# Changes to a helical minibinder against ribosomal protein uL10

The target was the bacterial large ribosomal subunit protein uL10.

Target sequence: MDRNAKLQWRESVVQALDKSGAVFLANYSGMTVEELTAMRRELKAVNADFHVVKNTIAQKAVEGRDENVISSLFKGQTGVVFAYGDAAAAAKVFAESAKKFEKLKVVGGYMEKSLLTPASVEKLASLPSREVLLGQLIGTMVAPHRGLLNVLNGVPRNLVQVLNAIKDKKAG

Starting binder sequence: GENKKLAKIMAKVATKRFSDDMKEYVPKKLKGKSKKDIKKYYKILKKQLEKPLEKILYKILNKS

Computed backbone of the complex, before any changes:
């Protein structure tokens, strides 16, 4: 790869990093083109992309950036999931793909200036549904501590009204 | 620890999932307010949603 091609490729990785709320790293050694294509299709559905990377160029792309904490993870046949949309949805597709495709291995990730272990990527993938979280939020706000929330800020009533409106829209 | 940091990350993701609902509900209440005031209201509301979500998610992470 000539010098101009390397710079263009590095720039494209930097642009993808800038657009991403999270990235997840995979070892894809031994995966078929069919398997990779299936995963790419599912990732596209959740506003994410999967790109095979040249490790030395990817390491150069993260130099001087907060993402440099992942530099040591670029080993072997590495691909990167760039999550442009919902990070948990992308993590879920990625983690389910790793269960479906034996050769796909979760190496780690990066989000909110933090290195994610493979275990943390799996936990992010398991983020409870909006409805489960809504039920627990409403239940917590109805508990005996309701009076304390009212004293601390006038906005808690508006939050309860917003959450109830969301709940009523789903029920009704 | 690791679960506390992850709970904060997960809470931010979860809060974004309620963004469209918050936008649908709030604009009528803020009719006639400046774009700056509306943006400030959303910022406050998001912060108020993130904290209880972080608490819930931390509890879930520690159960598993």
């Amino acid at each position: 790869m000539d010098r101009n091609a390397k710079l263009q490729w590095r720039e494209s990785v930097v642009q993808a990093l800038d657009k991403s709320g999270a990235v997840f790293l995979a070892n894809y050694s031994g995966m078929t083109v069919e398997e990779l294509t299936a995963m790419r299709r599912e990732l596209k559905a959740v506003n994410a992309d999967f790109h095979v990377v040249k490790n030395t160029i990817a390491q150069k792309a993260v130099e001087g950036r907060d993402e440099n904490v992942i530099s040591s993870l670029f080993k072997g046949q590495t691909g990167v999931v760039f999550a442009y949309g919902d990070a948990a949805a992308a993590a879920k597709v990625f983690a389910e793909s790793a269960k479906k495709f034996e050769k796909l291995k979760v190496v780690g990730g990066y989000m909110e200036k933090s290195l994610l272990t493979p275990a943390s990527v799996e936990k992010l993938a398991s983020l409870p549904s909006r409805e489960v979280l809504l039920g627990q939020l409403i239940g917590t706000m109805v508990a005996p501590h309701r009076g304390l929330l009212n004293v601390l800020n006038g906005v808690p009533r508006n939050l309860v009204q917003v959450l109830n409106a969301i709940k009523d829209k789903k029920a009704g | 620890g690791e679960n506390k940091k992850l709970a904060k990350i997960m809470a931010k993701v979860a809060t974004k999932r309620f963004s469209d609902d918050m936008k649908e509900y709030v604009p009528k209440k803020l009719k006639g307010k400046s774009k700056k005031d509306i943006k400030k209201y959303y910022k406050i509301l998001k912060k108020q949603l993130e904290k209880p979500l972080e608490k819930i998610l931390y509890k879930i992470l520690n159960k598993s």

All structures and outcomes here were predicted by a model of the interface, and none was measured in the laboratory.

## Helix 1 near target D86

The first mutant was R17A/I44L. In helix 1 of the binder, R17 had formed a salt bridge with target D86 and packed against target L127, while I44 in helix 2 had no consistent contact. The mutant ranked worse than the starting design. The pose shifted, A17 lay against target R130, and binder D21 lost its salt bridge to that residue. Alanine offers neither the reach nor the charge to pair with D86, which probably mattered.

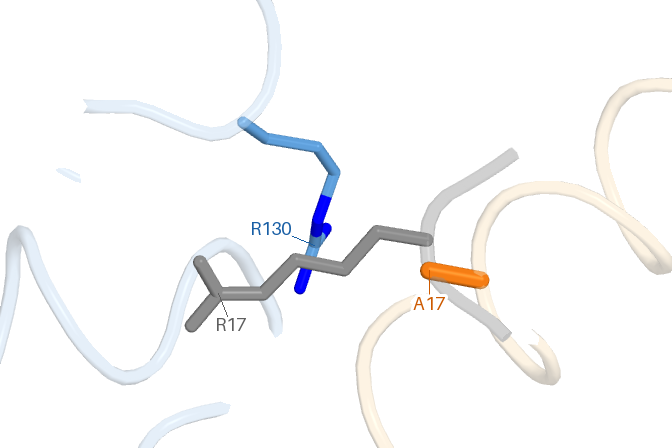
R17A near target R130, with the old binder laid onto the new pose, the old side chain in gray, the new one in orange and the target in blue. Here and below, any dashes link polar atoms that lie close in one sampled model; a bond that most other predictions lack is treated as absent in the text.

R17Y/S64Q replaced the same arginine along with the binder's last residue, which had made no lasting contact. Predicted binding was reduced. Y17 left target D86 to pack on R130 and hydrogen-bond to K170, and Q64 bonded to target S126. These gains apparently did not offset the lost salt bridges at binder R17 and D21.

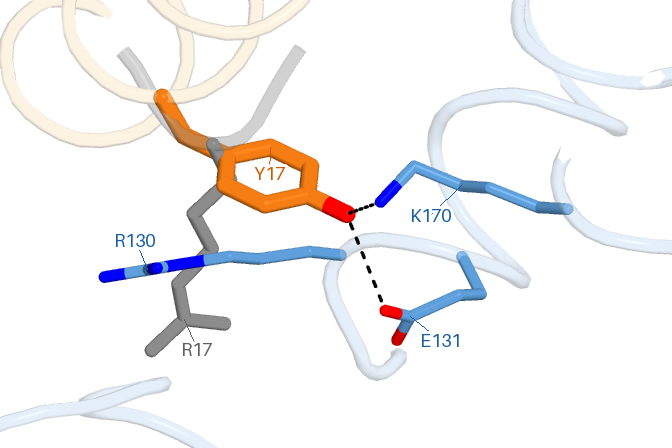
R17Y with target R130, E131 and K170, the old binder laid onto the new pose.

## The target-facing side of helix 2

K55Q/I60R changed two residues late in helix 2, where K55 had not engaged the target and I60 had only grazed target P128 and Q136. This mutant scored above the starting design and became the working design. R60 packed on P128, binder F18 gained target L133, and binder L57 lost P128. Arginine's longer chain may reach the proline better, although Q55, still without contacts, could also have contributed.

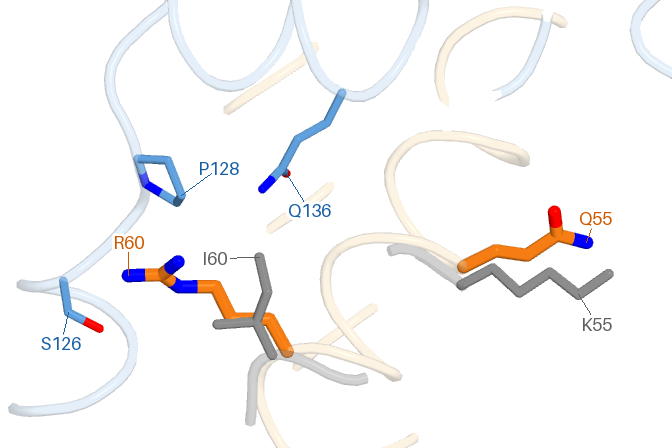
I60R and K55Q with target S126, P128 and Q136.

In L45I/L53A, binder L45 had rested on target N158, L159 and V162, and L53 on target L133 and L137. By the model, the mutant was far less likely to bind than the working design. I45 kept no stable contact, and A53 only brushed L137. Branching close to the backbone at one site and shortening at the other probably left this hydrophobic surface poorly covered.

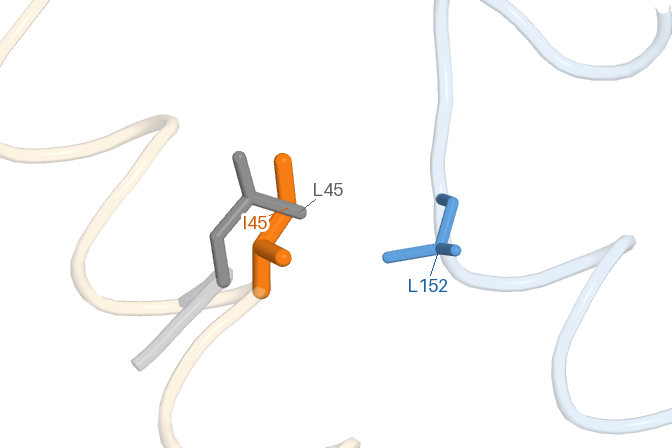
L45I with target L152, the old binder laid onto the new pose.

## Charged positions and their surroundings

K5M/R17Y changed K5, which had skimmed target S114 near the start of helix 1, and R17, which in the working design touched target D86, L127 and the P128 backbone. Predicted binding was essentially unchanged, and neither change was kept. M5 packed on target S114 and L116. Y17 hydrogen-bonded to D86 and packed on L127, R130 and L133, which may have compensated for the missing salt bridge.

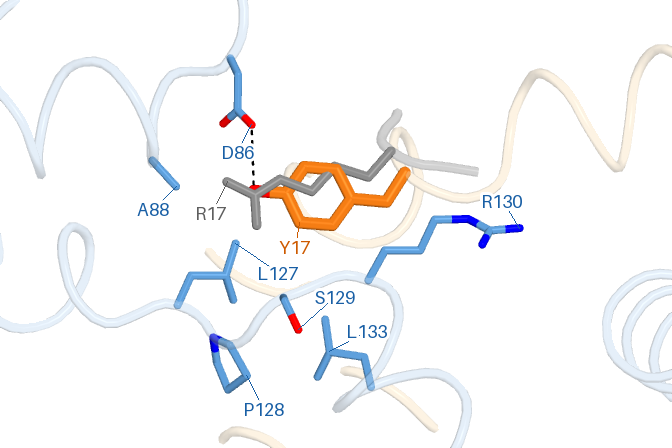
R17Y among target D86, A88, L127 to R130 and L133.

R17Y/K43M paired the same replacement of the D86 partner with a change at K43, a helix 2 residue with no regular target contact. It ranked worse than the working design. Y17 packed much as before but made no hydrogen bond to D86, a possible reason for the decline. M43 did not engage the target.

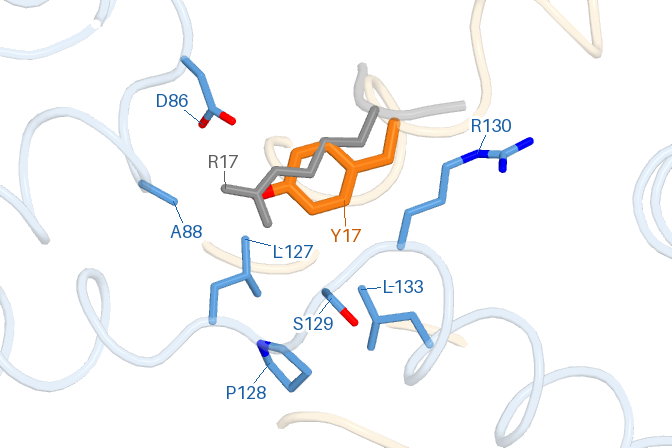
R17Y beside target D86, A88, L127 to R130 and L133.

E24K/I56T altered both helices. Binder E24 had formed a salt bridge with target K169, and I56 had packed on target Q136 and L137. The mutant was expected to be a weaker binder. The pose moved, K24 found no partner, and T56 retained only Q136. Placing a positive charge near K169 and withdrawing a hydrophobic group from L137 could each have been costly.

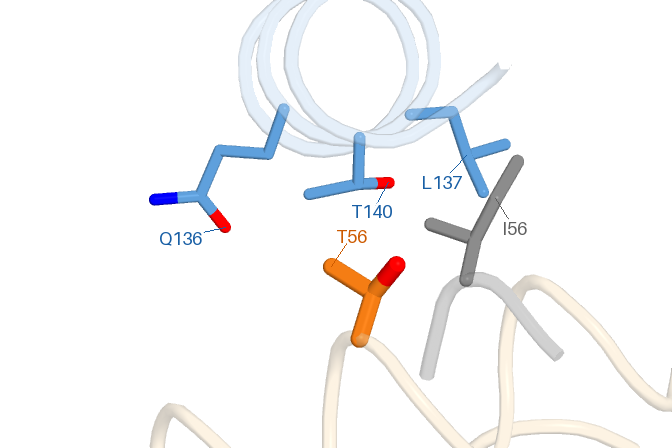
I56T with target Q136, L137 and T140.

D21L/I44W replaced binder D21, which had paired with target R130 and touched I166, and I44, which had just reached target N158. It scored below the working design. L21 packed on R130 but could not complement its charge, and W44 made no lasting contact. The bonds from binder E24 to target K169 and from binder K29 to target Q161 also disappeared, suggesting that this stretch of helix 1 had loosened.

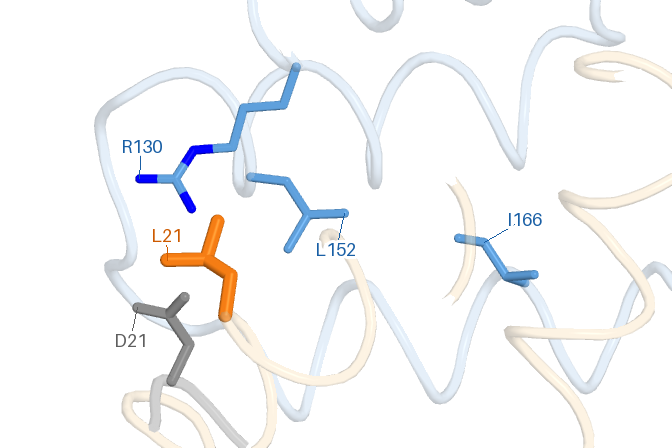
D21L with target R130, L152 and I166.

R17Y/D37A again exchanged the arginine facing target D86, this time together with D37, a helix 2 residue without target contacts. The mutant ranked about level with the working design, which was retained. A37 remained unengaged, while Y17 hydrogen-bonded to D86 and packed on target L127, R130 and L133. As in K5M/R17Y, tyrosine seemed an adequate substitute when it held that bond.

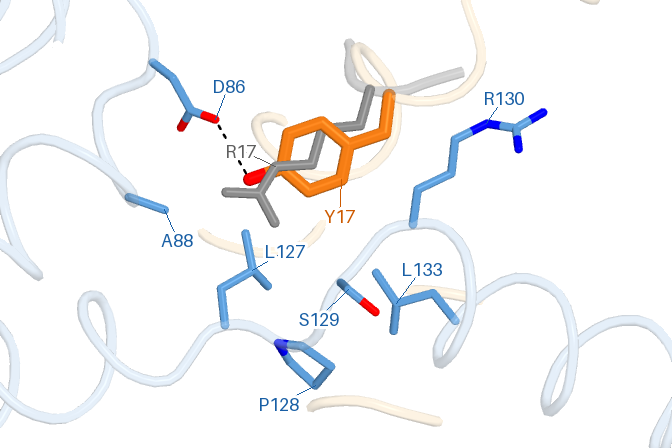
R17Y against target D86, A88, L127 to R130 and L133.

## The surface around target L137 and its borders

N3V/L49Q changed binder N3, which had hydrogen-bonded to target K123, and L49, which had packed on target L137 and L159. Predicted binding was sharply reduced. V3 lost its contact, Q49 scarcely reached either leucine, and binder F18 came away from target L133 and L137. A polar amide is a poor match for a leucine patch and was the likelier cause, though the two changes were not separated.

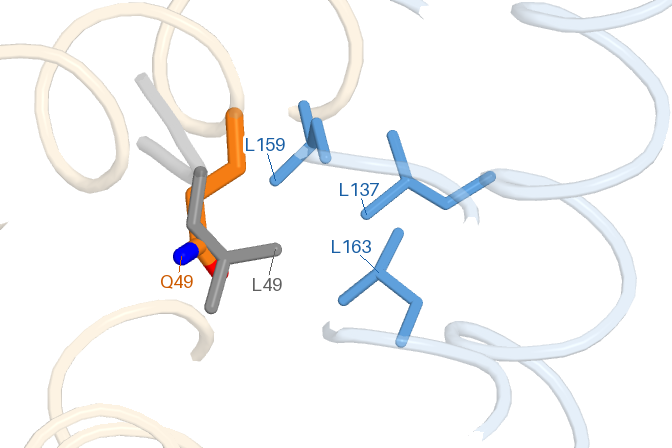
L49Q with target L137, L159 and L163.

In Q48R/L57M, binder Q48 had packed on target P156 and hydrogen-bonded to N158, while L57 had lain against target L127. The model rated this mutant less likely to bind. R48 bonded to the backbone of target G154 instead, and M57 spread across target L127, P128 and L133. That wider contact may have been outweighed by the loss of the Q48 contacts and of the bond from binder N3 to target K123.

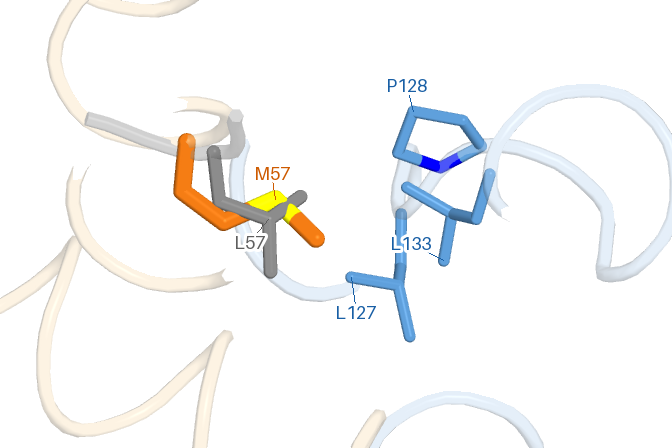
L57M with target L127, P128 and L133.

Y25H/Q48R combined the same change beside target P156 and N158 with one at binder Y25, whose ring had covered target Q161, V162 and A165. It ranked worse than the working design. H25 kept only V162, and R48 made just glancing contact with target G154 to P156. Both Q48R mutants thus gave up the bond from position 48 to N158, hinting that glutamine fits better there, although the smaller histidine ring may also have hurt.

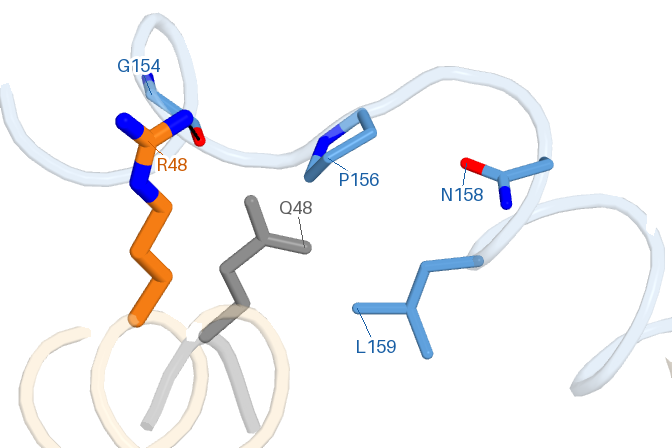
Q48R with target G154, P156, N158 and L159.

F18M/L53V involved two binder residues on one patch: F18 had touched target R130, L133, L134 and L137, and L53 had touched L133 and L137. A weaker binder was predicted. M18 retained L133 and L134, while V53 hardly reached L137. As with L53A, a shorter side chain seemed unable to cover L137, and here the phenyl ring's contact with it was gone too.

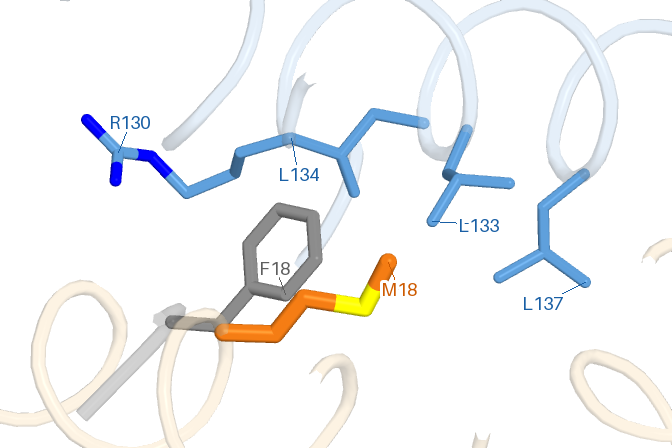
F18M with target R130, L133, L134 and L137.

M22L/P52V changed M22 in helix 1, which had no persistent contact, and P52 in helix 2, which had packed on target L137. Predicted binding improved, and the mutant became the working design, carrying K55Q/I60R with it. V52 packed on both L137 and target L159, and L22 lightly touched target V162. Valine may have filled the patch better, and it restored a backbone NH for helical hydrogen bonding, but neither change was tested alone.

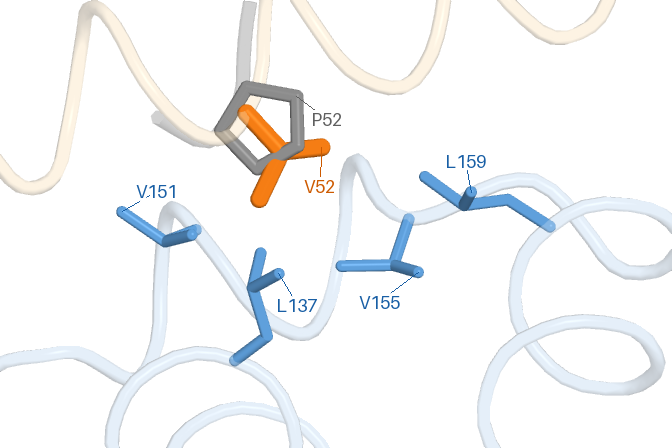
P52V with target L137, V151, V155 and L159.

## The D86 contact and the interface rim

T15A/R17Y changed binder T15, which had not engaged the target, and R17, still in contact with target D86, L127 and P128. The mutant scored far below the working design. Y17 abandoned D86 for target R130 and K170, and binder V13 and A14 both lost target L127. Helix 1 appeared to have lost its seating, but the contacts did not show whether A15, itself unengaged, played a part.

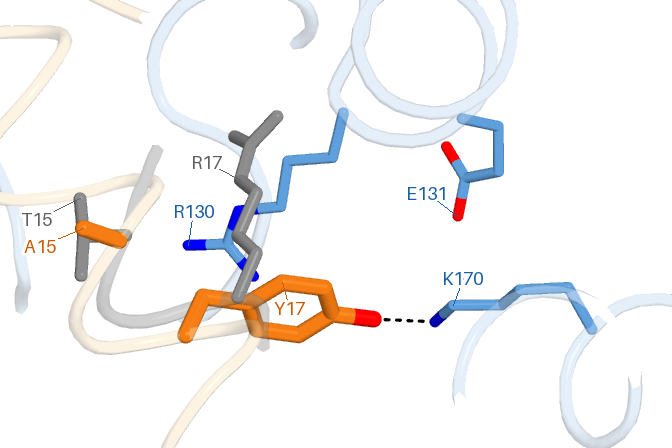
R17Y and T15A with target R130, E131 and K170, the old binder laid onto the new pose.

K5M/K51P replaced two binder lysines: K5 had grazed target S114, and K51 in helix 2 had no regular contact. Predicted binding stayed about the same, so the working design stood. M5 packed on S114 and P51 remained unengaged, while binder L45 lost target V162 and binder V52 lost target L159. The contacts did not explain why these losses were tolerated.

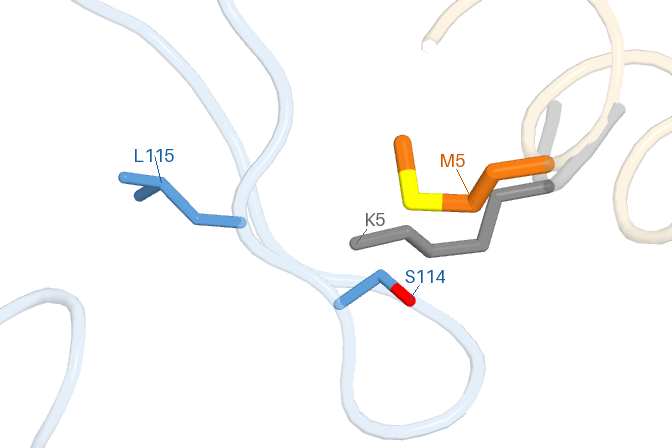
K5M with target S114 and L115.

K5M/Y41E changed the same lysine near target S114 and binder Y41, which had packed on target N158. It ranked about the same as the working design and was not adopted. M5 only skimmed S114, and E41 hydrogen-bonded to N158. This polar edge apparently accepted a hydrogen bond in place of ring packing.

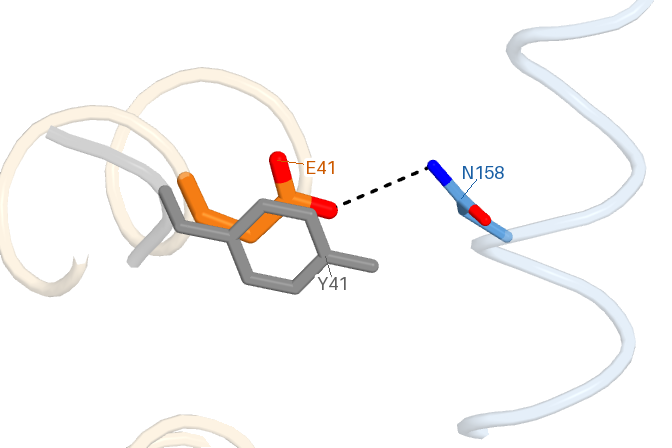
Y41E with target N158.

## The complex and what the target favors

The best design carried M22L/P52V/K55Q/I60R. It ranked better than the starting design, and its interface was predicted with confidence.

Final binder sequence: GENKKLAKIMAKVATKRFSDDLKEYVPKKLKGKSKKDIKKYYKILKKQLEKVLEQILYKRLNKS

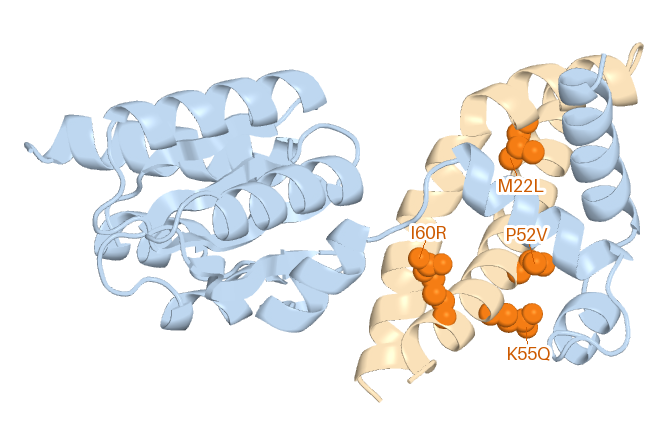
The whole final complex, with the target in pale blue, the binder in pale orange and the changed side chains as orange spheres.

Because changes came in pairs, preferences at single positions are inferences. The predictions favored full hydrophobic coverage of target L133, L134, L137, L159 and V162, supplied by binder F18, L45, L49, V52, L53 and I56, with an aromatic Y25 over target V162 and A165. Mutants that shortened these side chains or made them more polar ranked worse, as did the one with isoleucine at 45. Binder L6, I9, M10, V13 and A14 covered a second surface around target M111, K123 and L127, but were never varied.

Around this core, the predictions favored complementary polar groups on the binder: arginine at 17 for target D86, acids at 21 and 24 for target R130 and K169, and glutamine at 48 for target N158. Tyrosine at 17 at best matched arginine, and only when it bonded to D86. Both improved mutants added packing, through R60 on target P128 or V52 on target L159, whereas changes at binder positions 5 and 41 brought no predicted gain. The model's results argued against stripping hydrophobic cover from L137, or giving up the charge pairs for extra contacts elsewhere.